Design review: a 93-residue minibinder against a JAB domain-containing protein from Bacillaceae

The target is a JAB domain-containing protein from Bacillaceae.

Target sequence: MQRADTFIMKKEVYLEMINCCRQKLPLEGCGLISGREGFGETLWCLPDSSISQSMFYISQDTLFSVVKQIEKRNEKLTGVFHSHPTTPAYPSSYDIRNNPYSHLAYLIVSFKKSEPDVGIFKIINQKHVSPLKIKVV

Starting binder sequence: QRNFGMLALKFYYKLLSGEISPEDLRAFVDRLVAKYAGRSEEIRRALERLREAVASDSPDALEHIKDAFDAIMRNLSDADMDEVVEDLQRLLQ

Modelled complex:
């Protein structure tokens, strides 16, 4: 059982998350993380509309396809992530208010500094933000 | 609309696991029709097809859900999308 204050993820998944988000710059990247036992074992980099940072669109066929693939692997959703190209690695008021997943790791990849910075949180009841520790294995 | 996508994802998980009763799904679809069918012709057509599919237990209901969510995302203002998000959150609680 994973400790409540720690998110464990594979090193390759962590690096894939960074690369997924870096390739989308200057736009936001986003995606999903799945695994067993609450772990981050598989990364799902989501394609995005390239219209603007304020108008992201992901087709429902794409979202459902990822759900089916996660189920085929006998995994569950364990985390969600997106990037902040120019702001810190902390969820915005909008992110907090609109998070439907109290039990998932909520990951923010920031490119504000030259080295990527990653913040990891639980966002509970769309209001309470608790930082998580990360263990990369 | 990143947050709508995250709610749609939660909806698909609950639908596949059987956590959404047919009665709750029908009531939800009826509310969407009542509130949003008049906002655009694309939304109206997608929601009416969805309501018919849900009412008849059609195997095509999932495709109609995807079409309705896509139509809503394409046609509603940000303010209207906030309202849809609230309706969807209520269903999923």
């Amino acid at each position: 059982m994973q400790r409540a204050d720690t998110f464990i993820m594979k090193k390759e998944v962590y690096l894939e998350m960074i690369n997924c988000c870096r390739q989308k710059l200057p736009l936001e990247g986003c995606g999903l993380i799945s695994g067993r036992e609450g772990f981050g074992e598989t990364l799902w980099c989501l394609p995005d509309s390239s219209i603007s940072q304020s108008m992201f669109y992901i087709s429902q066929d794409t979202l459902f396809s990822v759900v089916k693939q996660i189920e085929k692997r006998n995994e569950k959703l364990t985390g969600v992530f997106h990037s902040h190209p120019t702001t810190p690695a902390y969820p915005s008021s909008y992110d907090i208010r609109n998070n439907p997943y109290s039990h998932l790791a909520y990951l923010i990849v920031s490119f504000k500094k030259s080295e990527p910075d990653v913040g990891i949180f639980k966002i509970i009841n769309q209001k309470h933000v608790s930082p998580l520790k990360i263990k990369v294995v | 609309q990143r947050n709508f996508g995250m709610l749609a994802l939660k909806f698909y998980y609950k639908l596949l696991s059987g956590e959404i009763s047919p009665e709750d799904l029908r009531a939800f679809v009826d509310r969407l029709v009542a509130k949003y069918a008049g906002r655009s012709e694309e939304i109206r057509r997608a929601l009416e097809r969805l309501r018919e599919a849900v009412a008849s237990d059609s195997p095509d209901a999932l495709e109609h859900i995807k079409d309705a969510f896509d139509a809503i995302m394409r046609n509603l203002s940000d303010a209207d999308m906030d309202e849809v998000v609230e309706d969807l959150q209520r269903l999923l609680q």

Every structure here is a computed model, and every verdict on binding comes from a predicted interface score, not from a measurement.

1. The first variant puts aspartate in place of Asn3 and methionine in place of Lys66 in the starting design, which serves as the first template. The pair is computed to be unfavorable, and the template stays. In the template, the binder's Asn3, in the N-terminal loop, rests against the target's Tyr94 and Asn98. Lys66, on the binder's helix 4, lies along the target's Gln60 and forms a salt bridge with its Asp61. The variant has no confidently predicted pose, so its new contacts cannot be read. A likely factor is that methionine, being uncharged, cannot replace the salt bridge to Asp61, though the two edits are not separated.

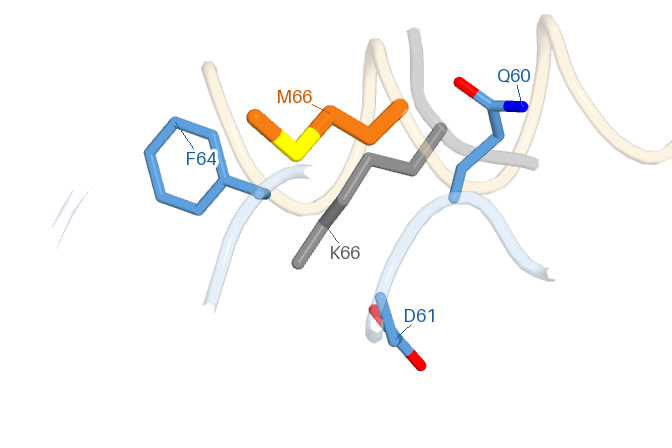
Methionine in place of Lys66, laid onto the earlier design's pose, with the old side chain gray, the new one orange and the target's Gln60, Asp61 and Phe64 blue. Throughout, dashed lines are the polar contacts of just the one model drawn; the text goes by what most predictions agree on, which may be fewer bonds.

2. Four edits come next: serine in place of Gln1, tyrosine in place of Arg2, histidine in place of Lys66 and phenylalanine in place of Gln89. Together they are computed to be unfavorable, so the template is unchanged. Arg2, in the binder's N-terminal loop, forms salt bridges with the target's Glu28 and Asp95 and also packs against His82. Lys66 holds the same contacts with Gln60 and Asp61 as before, while Gln1 only grazes Phe56 and Gln89, on helix 5, only grazes Arg97 and Gln126. The model does not settle on a pose for the variant. Tyrosine's neutral side chain cannot keep Arg2's two salt bridges, which may contribute, but the group does not show which edit matters most.

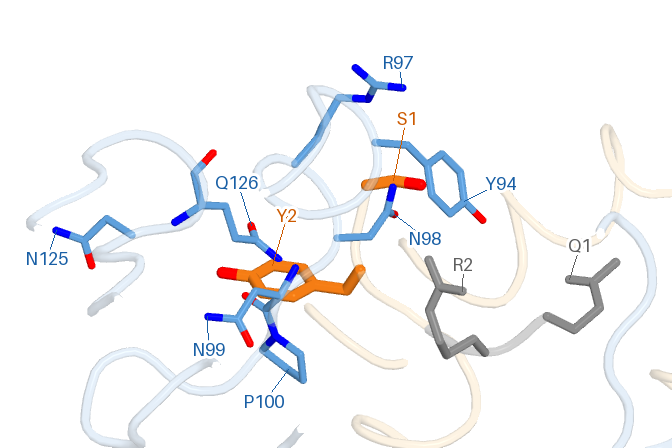
Tyrosine in place of Arg2 and serine in place of Gln1, laid onto the earlier design's pose, near the target's Tyr94, Arg97, Asn98, Asn99, Pro100, Asn125 and Gln126.

3. This variant carries aspartate in place of Lys10, isoleucine in place of Leu62 and threonine in place of Glu63. It is computed to be neither favorable nor unfavorable, and the template is kept. On the binder's helix 1, the side chain of Lys10 hydrogen-bonds to the backbone of the target's Pro100, while its own backbone bonds to Tyr101, which it also packs against. Asp10 keeps both Tyr101 contacts but loses the bond to Pro100. On helix 4, Ile62 covers the target's Phe64 as Leu62 did. Glu63 sits near the like-charged Asp61, and Thr63 makes no lasting contact. Elsewhere, Gln1 gains a backbone hydrogen bond to Tyr94 as Asn3 stops packing there. Perhaps relief from the repulsion near Asp61 offsets the lost bond at Pro100.

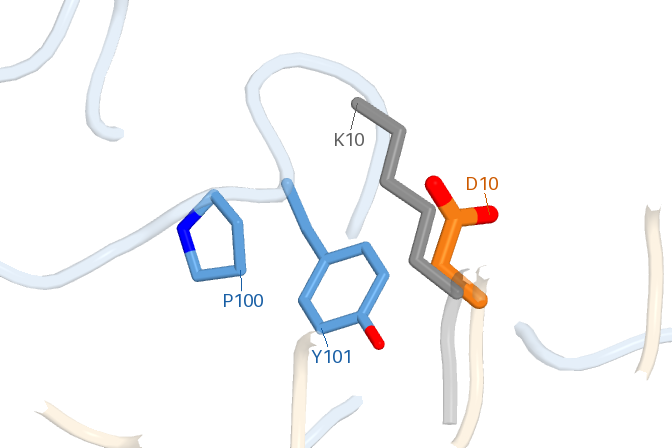
Aspartate in place of Lys10, beside the target's Pro100 and Tyr101.

4. Here isoleucine stands in place of both Leu7 and Lys66. The variant is computed to be unfavorable, and the template remains as it was. Leu7, on helix 1, packs against the target's Pro100; Lys66 makes its salt bridge with Asp61 and lies on Gln60. No reliable pose emerges for the variant, so neither new isoleucine can be assigned contacts. Isoleucine at 66 is greasy and uncharged, a probable mismatch for the acidic Asp61, although the edit at 7 could also play a part.

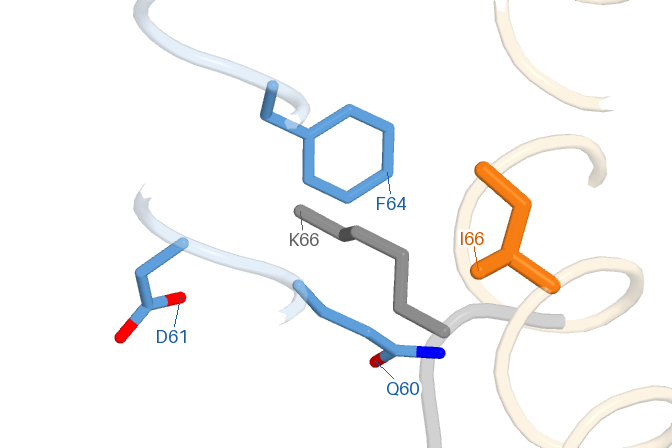
Isoleucine in place of Lys66, near the target's Gln60, Asp61 and Phe64.

5. Valine now replaces both Arg2 and Met6. Computed to be unfavorable, this variant leaves the template in place. Arg2 provides the salt bridges to the target's Glu28 and Asp95 and the packing on His82. Met6, near the start of helix 1, packs against Val80 and Pro100, and its backbone hydrogen-bonds to Tyr101. The variant's pose is too uncertain to show what survives. Valine is shorter than either residue it replaces and carries no charge, so it probably fills less space at 6 and cannot form the ion pairs at 2.

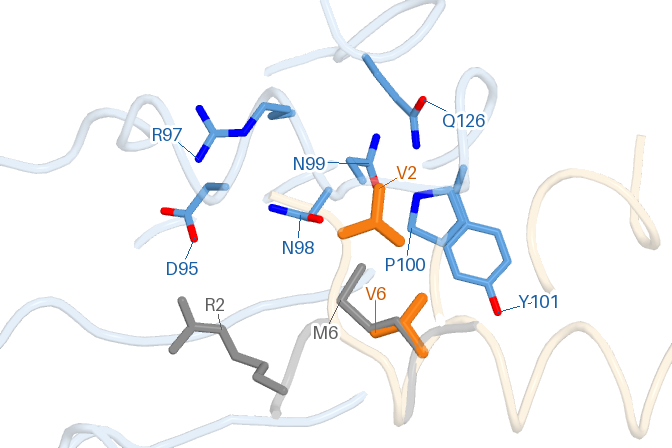
Valine in place of Met6 and Arg2, laid onto the earlier design's pose, near the target's Asp95, Arg97, Asn98, Asn99, Pro100, Tyr101 and Gln126.

6. The edits are phenylalanine in place of Gln1, tyrosine in place of Glu63 and alanine in place of Phe69. The set is computed to be unfavorable; the template does not change. Gln1 touches the target's Phe56 only lightly, Glu63 sits close to the like-charged Asp61, and Phe69, on helix 4, packs against Gln60. With the variant's placement unresolved, the replacement contacts are unknown. Alanine is much smaller than phenylalanine and probably gives up most of the cover over Gln60, but the other two edits could matter as well.

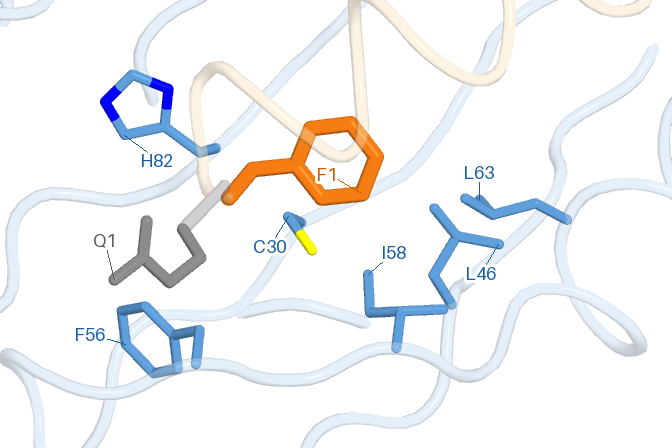
Phenylalanine in place of Gln1, laid onto the earlier design's pose, near the target's Cys30, Leu46, Phe56, Ile58, Leu63 and His82.

7. This variant has phenylalanine in place of Leu16, aspartate in place of Glu63 and histidine in place of Lys66. The combination is computed to be favorable and becomes the new template. On helix 1, Leu16 packs only on the target's Phe64, whereas Phe16 reaches Phe64, Val67, Lys68 and Glu71. Asp63 packs on Phe64 and forms a salt bridge with Lys68. His66 exchanges the lysine's salt bridge for a hydrogen bond to Asp61 and packs on Gln60, Asp61 and Phe64. Leu9 also gains packing on Leu63 and Tyr101 and a backbone hydrogen bond to Tyr101, while Arg2 loses its salt bridges and its His82 contact. The broader aromatic surface at 16 plausibly helps, but the three edits arrive together and share the credit.

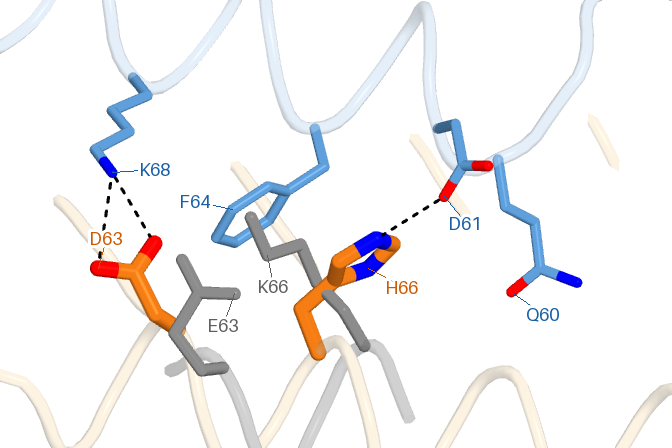
Histidine in place of Lys66 and aspartate in place of Glu63, with the old binder laid onto the new pose, near the target's Gln60, Asp61, Phe64 and Lys68.

8. On the new template, histidine replaces Asn3, isoleucine replaces Leu9 and tyrosine replaces Phe16. This is computed to be strongly unfavorable, and the template stands. Asn3 now hydrogen-bonds to the target's Asn98 and packs on it. Leu9, on helix 1, sits among Leu32, Leu63, Leu77 and Tyr101, with a backbone hydrogen bond to Tyr101. Phe16 has the wide contact just described. The prediction gives no trustworthy pose for the variant. Tyrosine adds a polar hydroxyl to a ring that packs partly on nonpolar Phe64 and Val67, a possible cost that this group cannot isolate.

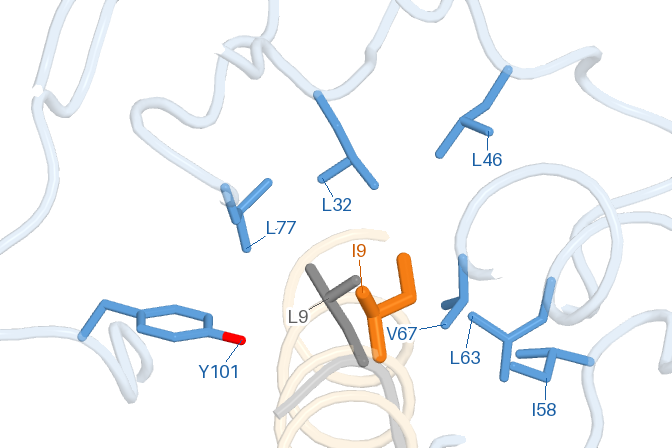
Isoleucine in place of Leu9, near the target's Leu32, Leu46, Ile58, Leu63, Val67, Leu77 and Tyr101.

9. Four edits are made: serine in place of Gly5, glutamine in place of Ser17, alanine in place of Val33 and isoleucine in place of Leu62. As a set they are computed to be favorable, and the variant becomes the template. Gly5, on helix 1, merely brushes the target's Leu63; the side chain of Ser5 hydrogen-bonds to the backbone of Met55, Phe56, Tyr57 and Ile58 and packs on Phe56. Ser17 has no lasting contact, while Gln17 hydrogen-bonds to Glu71 and Lys76. Ile62 packs on Phe64, which Leu62 barely reached. Position 33 touches nothing before or after. Tyr13 also gains a side-chain hydrogen bond to the backbone of Leu77. The new polar groups at 5 and 17 probably help, though their shares are unknown.

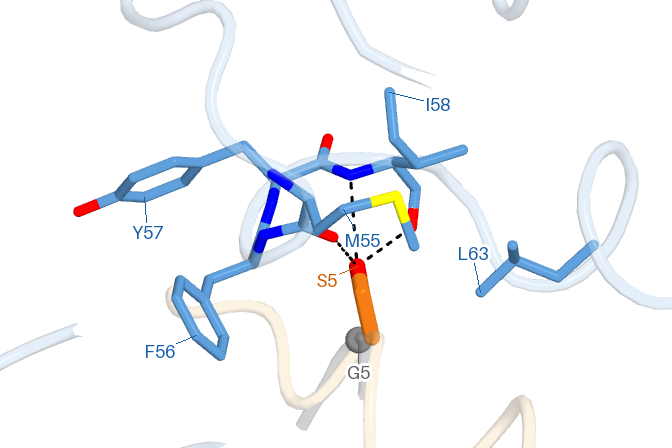
Serine in place of Gly5, beside the target's Met55, Phe56, Tyr57, Ile58 and Leu63.

10. The next variant has alanine in place of Phe4, phenylalanine in place of Lys10, histidine in place of Tyr13 and glutamate in place of Asp63. It is computed to be strongly unfavorable, leaving the template unchanged. Phe4 packs on the target's Gln60. Lys10 packs on Pro100 and Tyr101 and hydrogen-bonds to both, through its side chain and its backbone respectively. Tyr13 packs on Val67, Lys76 and Leu77 and bonds to the backbone of Leu77, and Asp63 pairs with Lys68. None of the replacements is confidently placed. Phenylalanine cannot supply Lys10's side-chain hydrogen bond, one plausible loss among four edits.

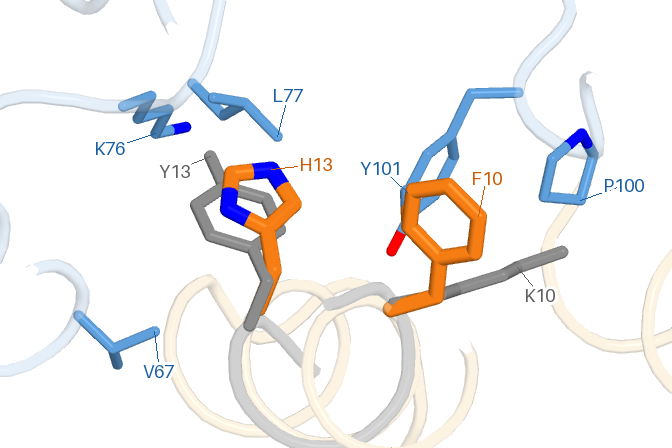
Histidine in place of Tyr13 and phenylalanine in place of Lys10, near the target's Val67, Lys76, Leu77, Pro100 and Tyr101.

11. Histidine in place of Leu9, glutamate in place of Tyr12, tyrosine in place of Phe16 and glycine in place of Asp63 are tried together. The result is computed to be strongly unfavorable, so the template holds. Leu9 occupies its largely greasy surroundings of Leu32, Leu63, Leu77 and Tyr101. Tyr12 hydrogen-bonds to the target's Gln60 and packs on Gln60, Phe64 and Val67. Phe16 covers Phe64, Val67, Lys68 and Glu71, and Asp63 has its salt bridge to Lys68. The variant's pose cannot be trusted. Glycine has no side chain with which to pair with Lys68, a probable contributor, but the group cannot rank its edits.

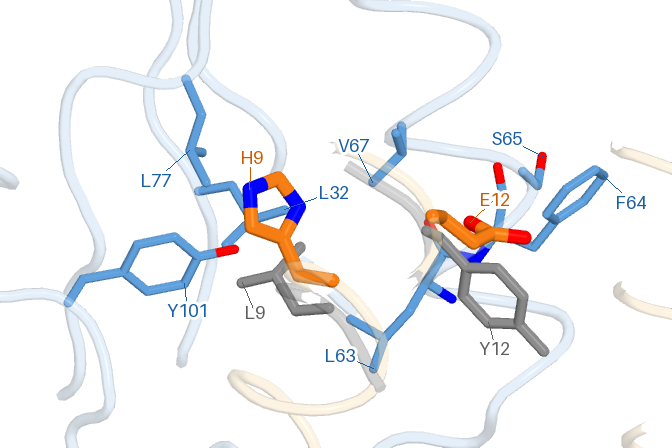
Histidine in place of Leu9 and glutamate in place of Tyr12, laid onto the earlier design's pose, near the target's Leu32, Leu63, Phe64, Ser65, Val67, Leu77 and Tyr101.

12. A single edit, leucine in place of Tyr13, is computed to be neutral, and the template is retained. Leu13 still packs on the target's Val67 and Leu77 but loses the contact with Lys76 and the hydrogen bond to the backbone of Leu77. Nearby contacts shift too: Met6 gains packing and a backbone hydrogen bond at Tyr101 but leaves Phe56, Leu9 loses its backbone bond to Tyr101, Lys10 stops packing on Pro100, and Arg2 now packs on Tyr94. Leucine's nonpolar side chain probably keeps enough of the greasy contact to balance the lost bond.

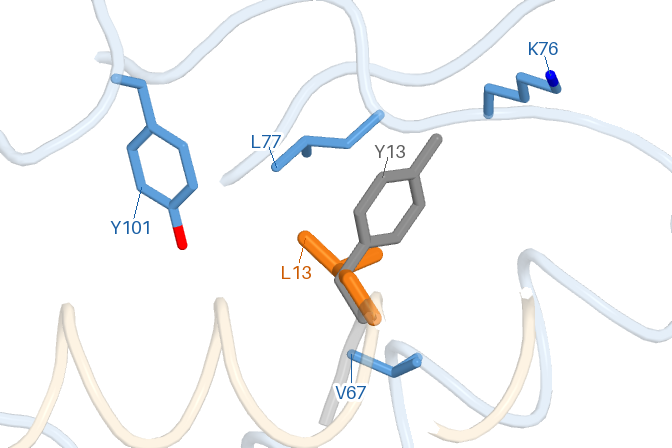
Leucine in place of Tyr13, near the target's Val67, Lys76, Leu77 and Tyr101.

13. Threonine in place of Tyr13 is also a lone edit. It is computed to be favorable and is carried into the template. Thr13 only skims the target's Val67, Leu77 and Tyr101, without tyrosine's firm packing or its hydrogen bond to the backbone of Leu77. Met6 gains packing on Tyr101, while Gln17 loses its hydrogen bond to Lys76. The gain is therefore attributable to this edit, but the contacts, fewer at position 13 itself, do not explain it.

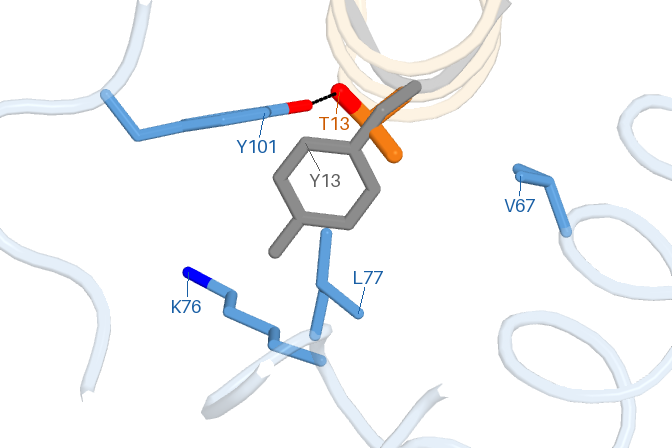
Threonine in place of Tyr13, near the target's Val67, Lys76, Leu77 and Tyr101.

14. With aspartate in place of Ala8, the design is computed to be strongly unfavorable, and the template is not replaced. Both residues, on helix 1, touch the target's Gln60 and Leu63 only lightly, so the contacts alone do not account for so large a drop. Aspartate's negative charge near nonpolar Leu63 may be part of the cost.

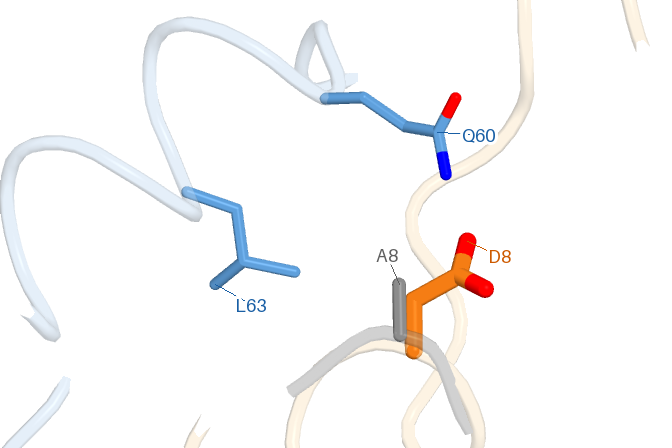
Aspartate in place of Ala8, near the target's Gln60 and Leu63.

15. Glutamate in place of Asp87 is computed to be neutral, and the template stays. This helix 5 position has no lasting target contact with either residue. The edit keeps the negative charge and lengthens the side chain slightly, in keeping with the absence of a predicted effect.

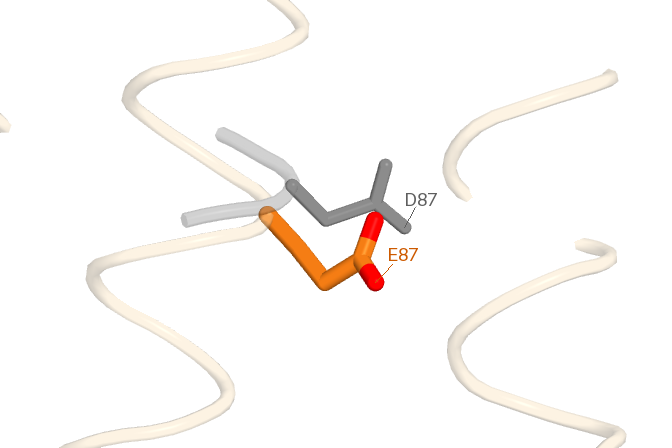
Glutamate in place of Asp87, with no target residue close enough to be drawn.

16. This variant has aspartate in place of Ser5 and asparagine in place of both Met6 and Phe16. It is computed to be strongly unfavorable, and the template is kept. Ser5 packs on the target's Phe56 and uses its side chain to hydrogen-bond to the backbone of Phe56 and Ile58. Met6 packs on Met55, Phe56, Val80, Pro100 and Tyr101, and Phe16 spreads over Phe64, Val67, Lys68 and Glu71. The variant lacks a dependable pose. Asparagine is smaller and more polar than methionine or phenylalanine, so it probably fills these two sites poorly, though Asp5 may share the blame.

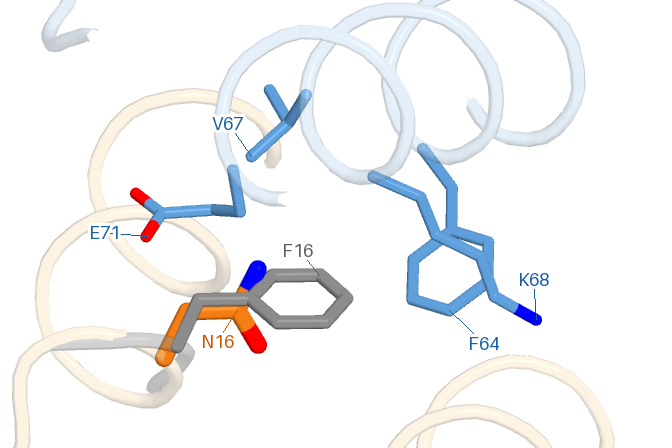
Asparagine in place of Phe16, laid onto the earlier design's pose, near the target's Phe64, Val67, Lys68 and Glu71.

17. Phenylalanine in place of Gln89 and aspartate in place of Arg90 make up this helix 5 variant. The pair is computed to be favorable and enters the template. Phe89 grazes the target's Gln126, where Gln89 had no lasting contact; position 90 touches nothing before or after. Met6 meanwhile loses its packing on Val80 and Tyr101. These contacts do not explain the gain, and the two edits are not separated.

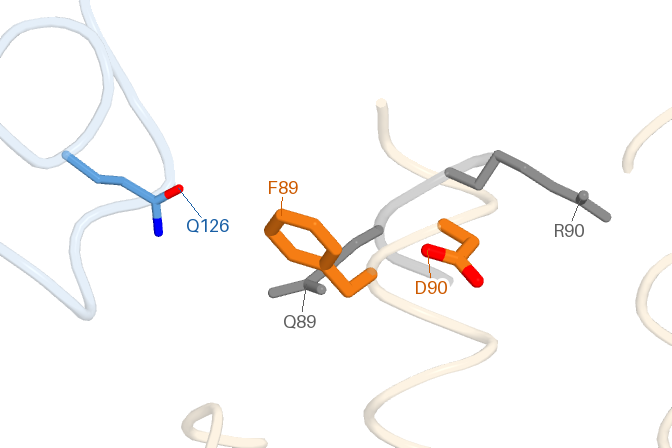
Phenylalanine in place of Gln89 and aspartate in place of Arg90, near the target's Gln126.

The last template is the overall best, computed to be far more favorable than the starting design, with a confidently predicted interface. It carries Ser5, Thr13, Phe16, Gln17, Ala33, Ile62, Asp63, His66, Phe89 and Asp90.

Final binder sequence: QRNFSMLALKFYTKLFQGEISPEDLRAFVDRLAAKYAGRSEEIRRALERLREAVASDSPDAIDHIHDAFDAIMRNLSDADMDEVVEDLFDLLQ

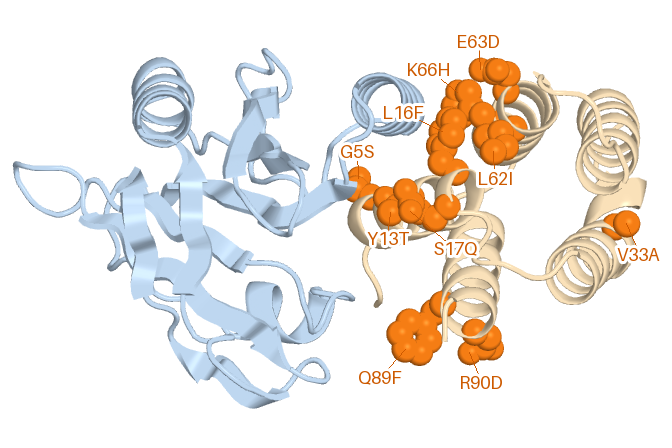
The whole final complex, with the target pale blue, the binder pale orange and the side chains that differ from the start shown as orange spheres.

What the predictions favor for this target is a helix 1 that carries most of the interface. Position 16 calls for a broad, nonpolar aromatic: phenylalanine covers Phe64 and Val67, while tyrosine and asparagine appear only in strongly unfavorable groups. Leucine at 9 suits the pocket of Leu32, Leu63, Leu77 and Tyr101, and methionine at 6 suits the surface around Met55, Phe56 and Pro100; the replacements tried at both sites all fall in unfavorable groups. A small hydroxyl side chain at 5 can reach the backbone of Phe56 and Ile58. Lysine at 10 bonds to the backbone of Pro100, though aspartate there appears in a neutral group.

On helix 4, aspartate at 63 pairs with Lys68, and histidine at 66 bonds to Asp61. Lysine also pairs with Asp61, whereas uncharged methionine and isoleucine at 66 appear only in unfavorable groups. Histidine occurs in one unfavorable group and one favorable one, so its value may depend on its neighbors. Isoleucine at 62 packs on Phe64 and is at least tolerated.

The clearest lessons come from single edits: keep position 8 small and uncharged rather than aspartate, and prefer threonine to tyrosine or leucine at 13, even though the contacts do not show why. Phe89 and Asp90 are best kept as a pair until they are tested apart. Above all, avoid placing polar or undersized side chains where helix 1 meets the target's greasy surface, and avoid leaving Asp61 or Lys68 without a suitable partner.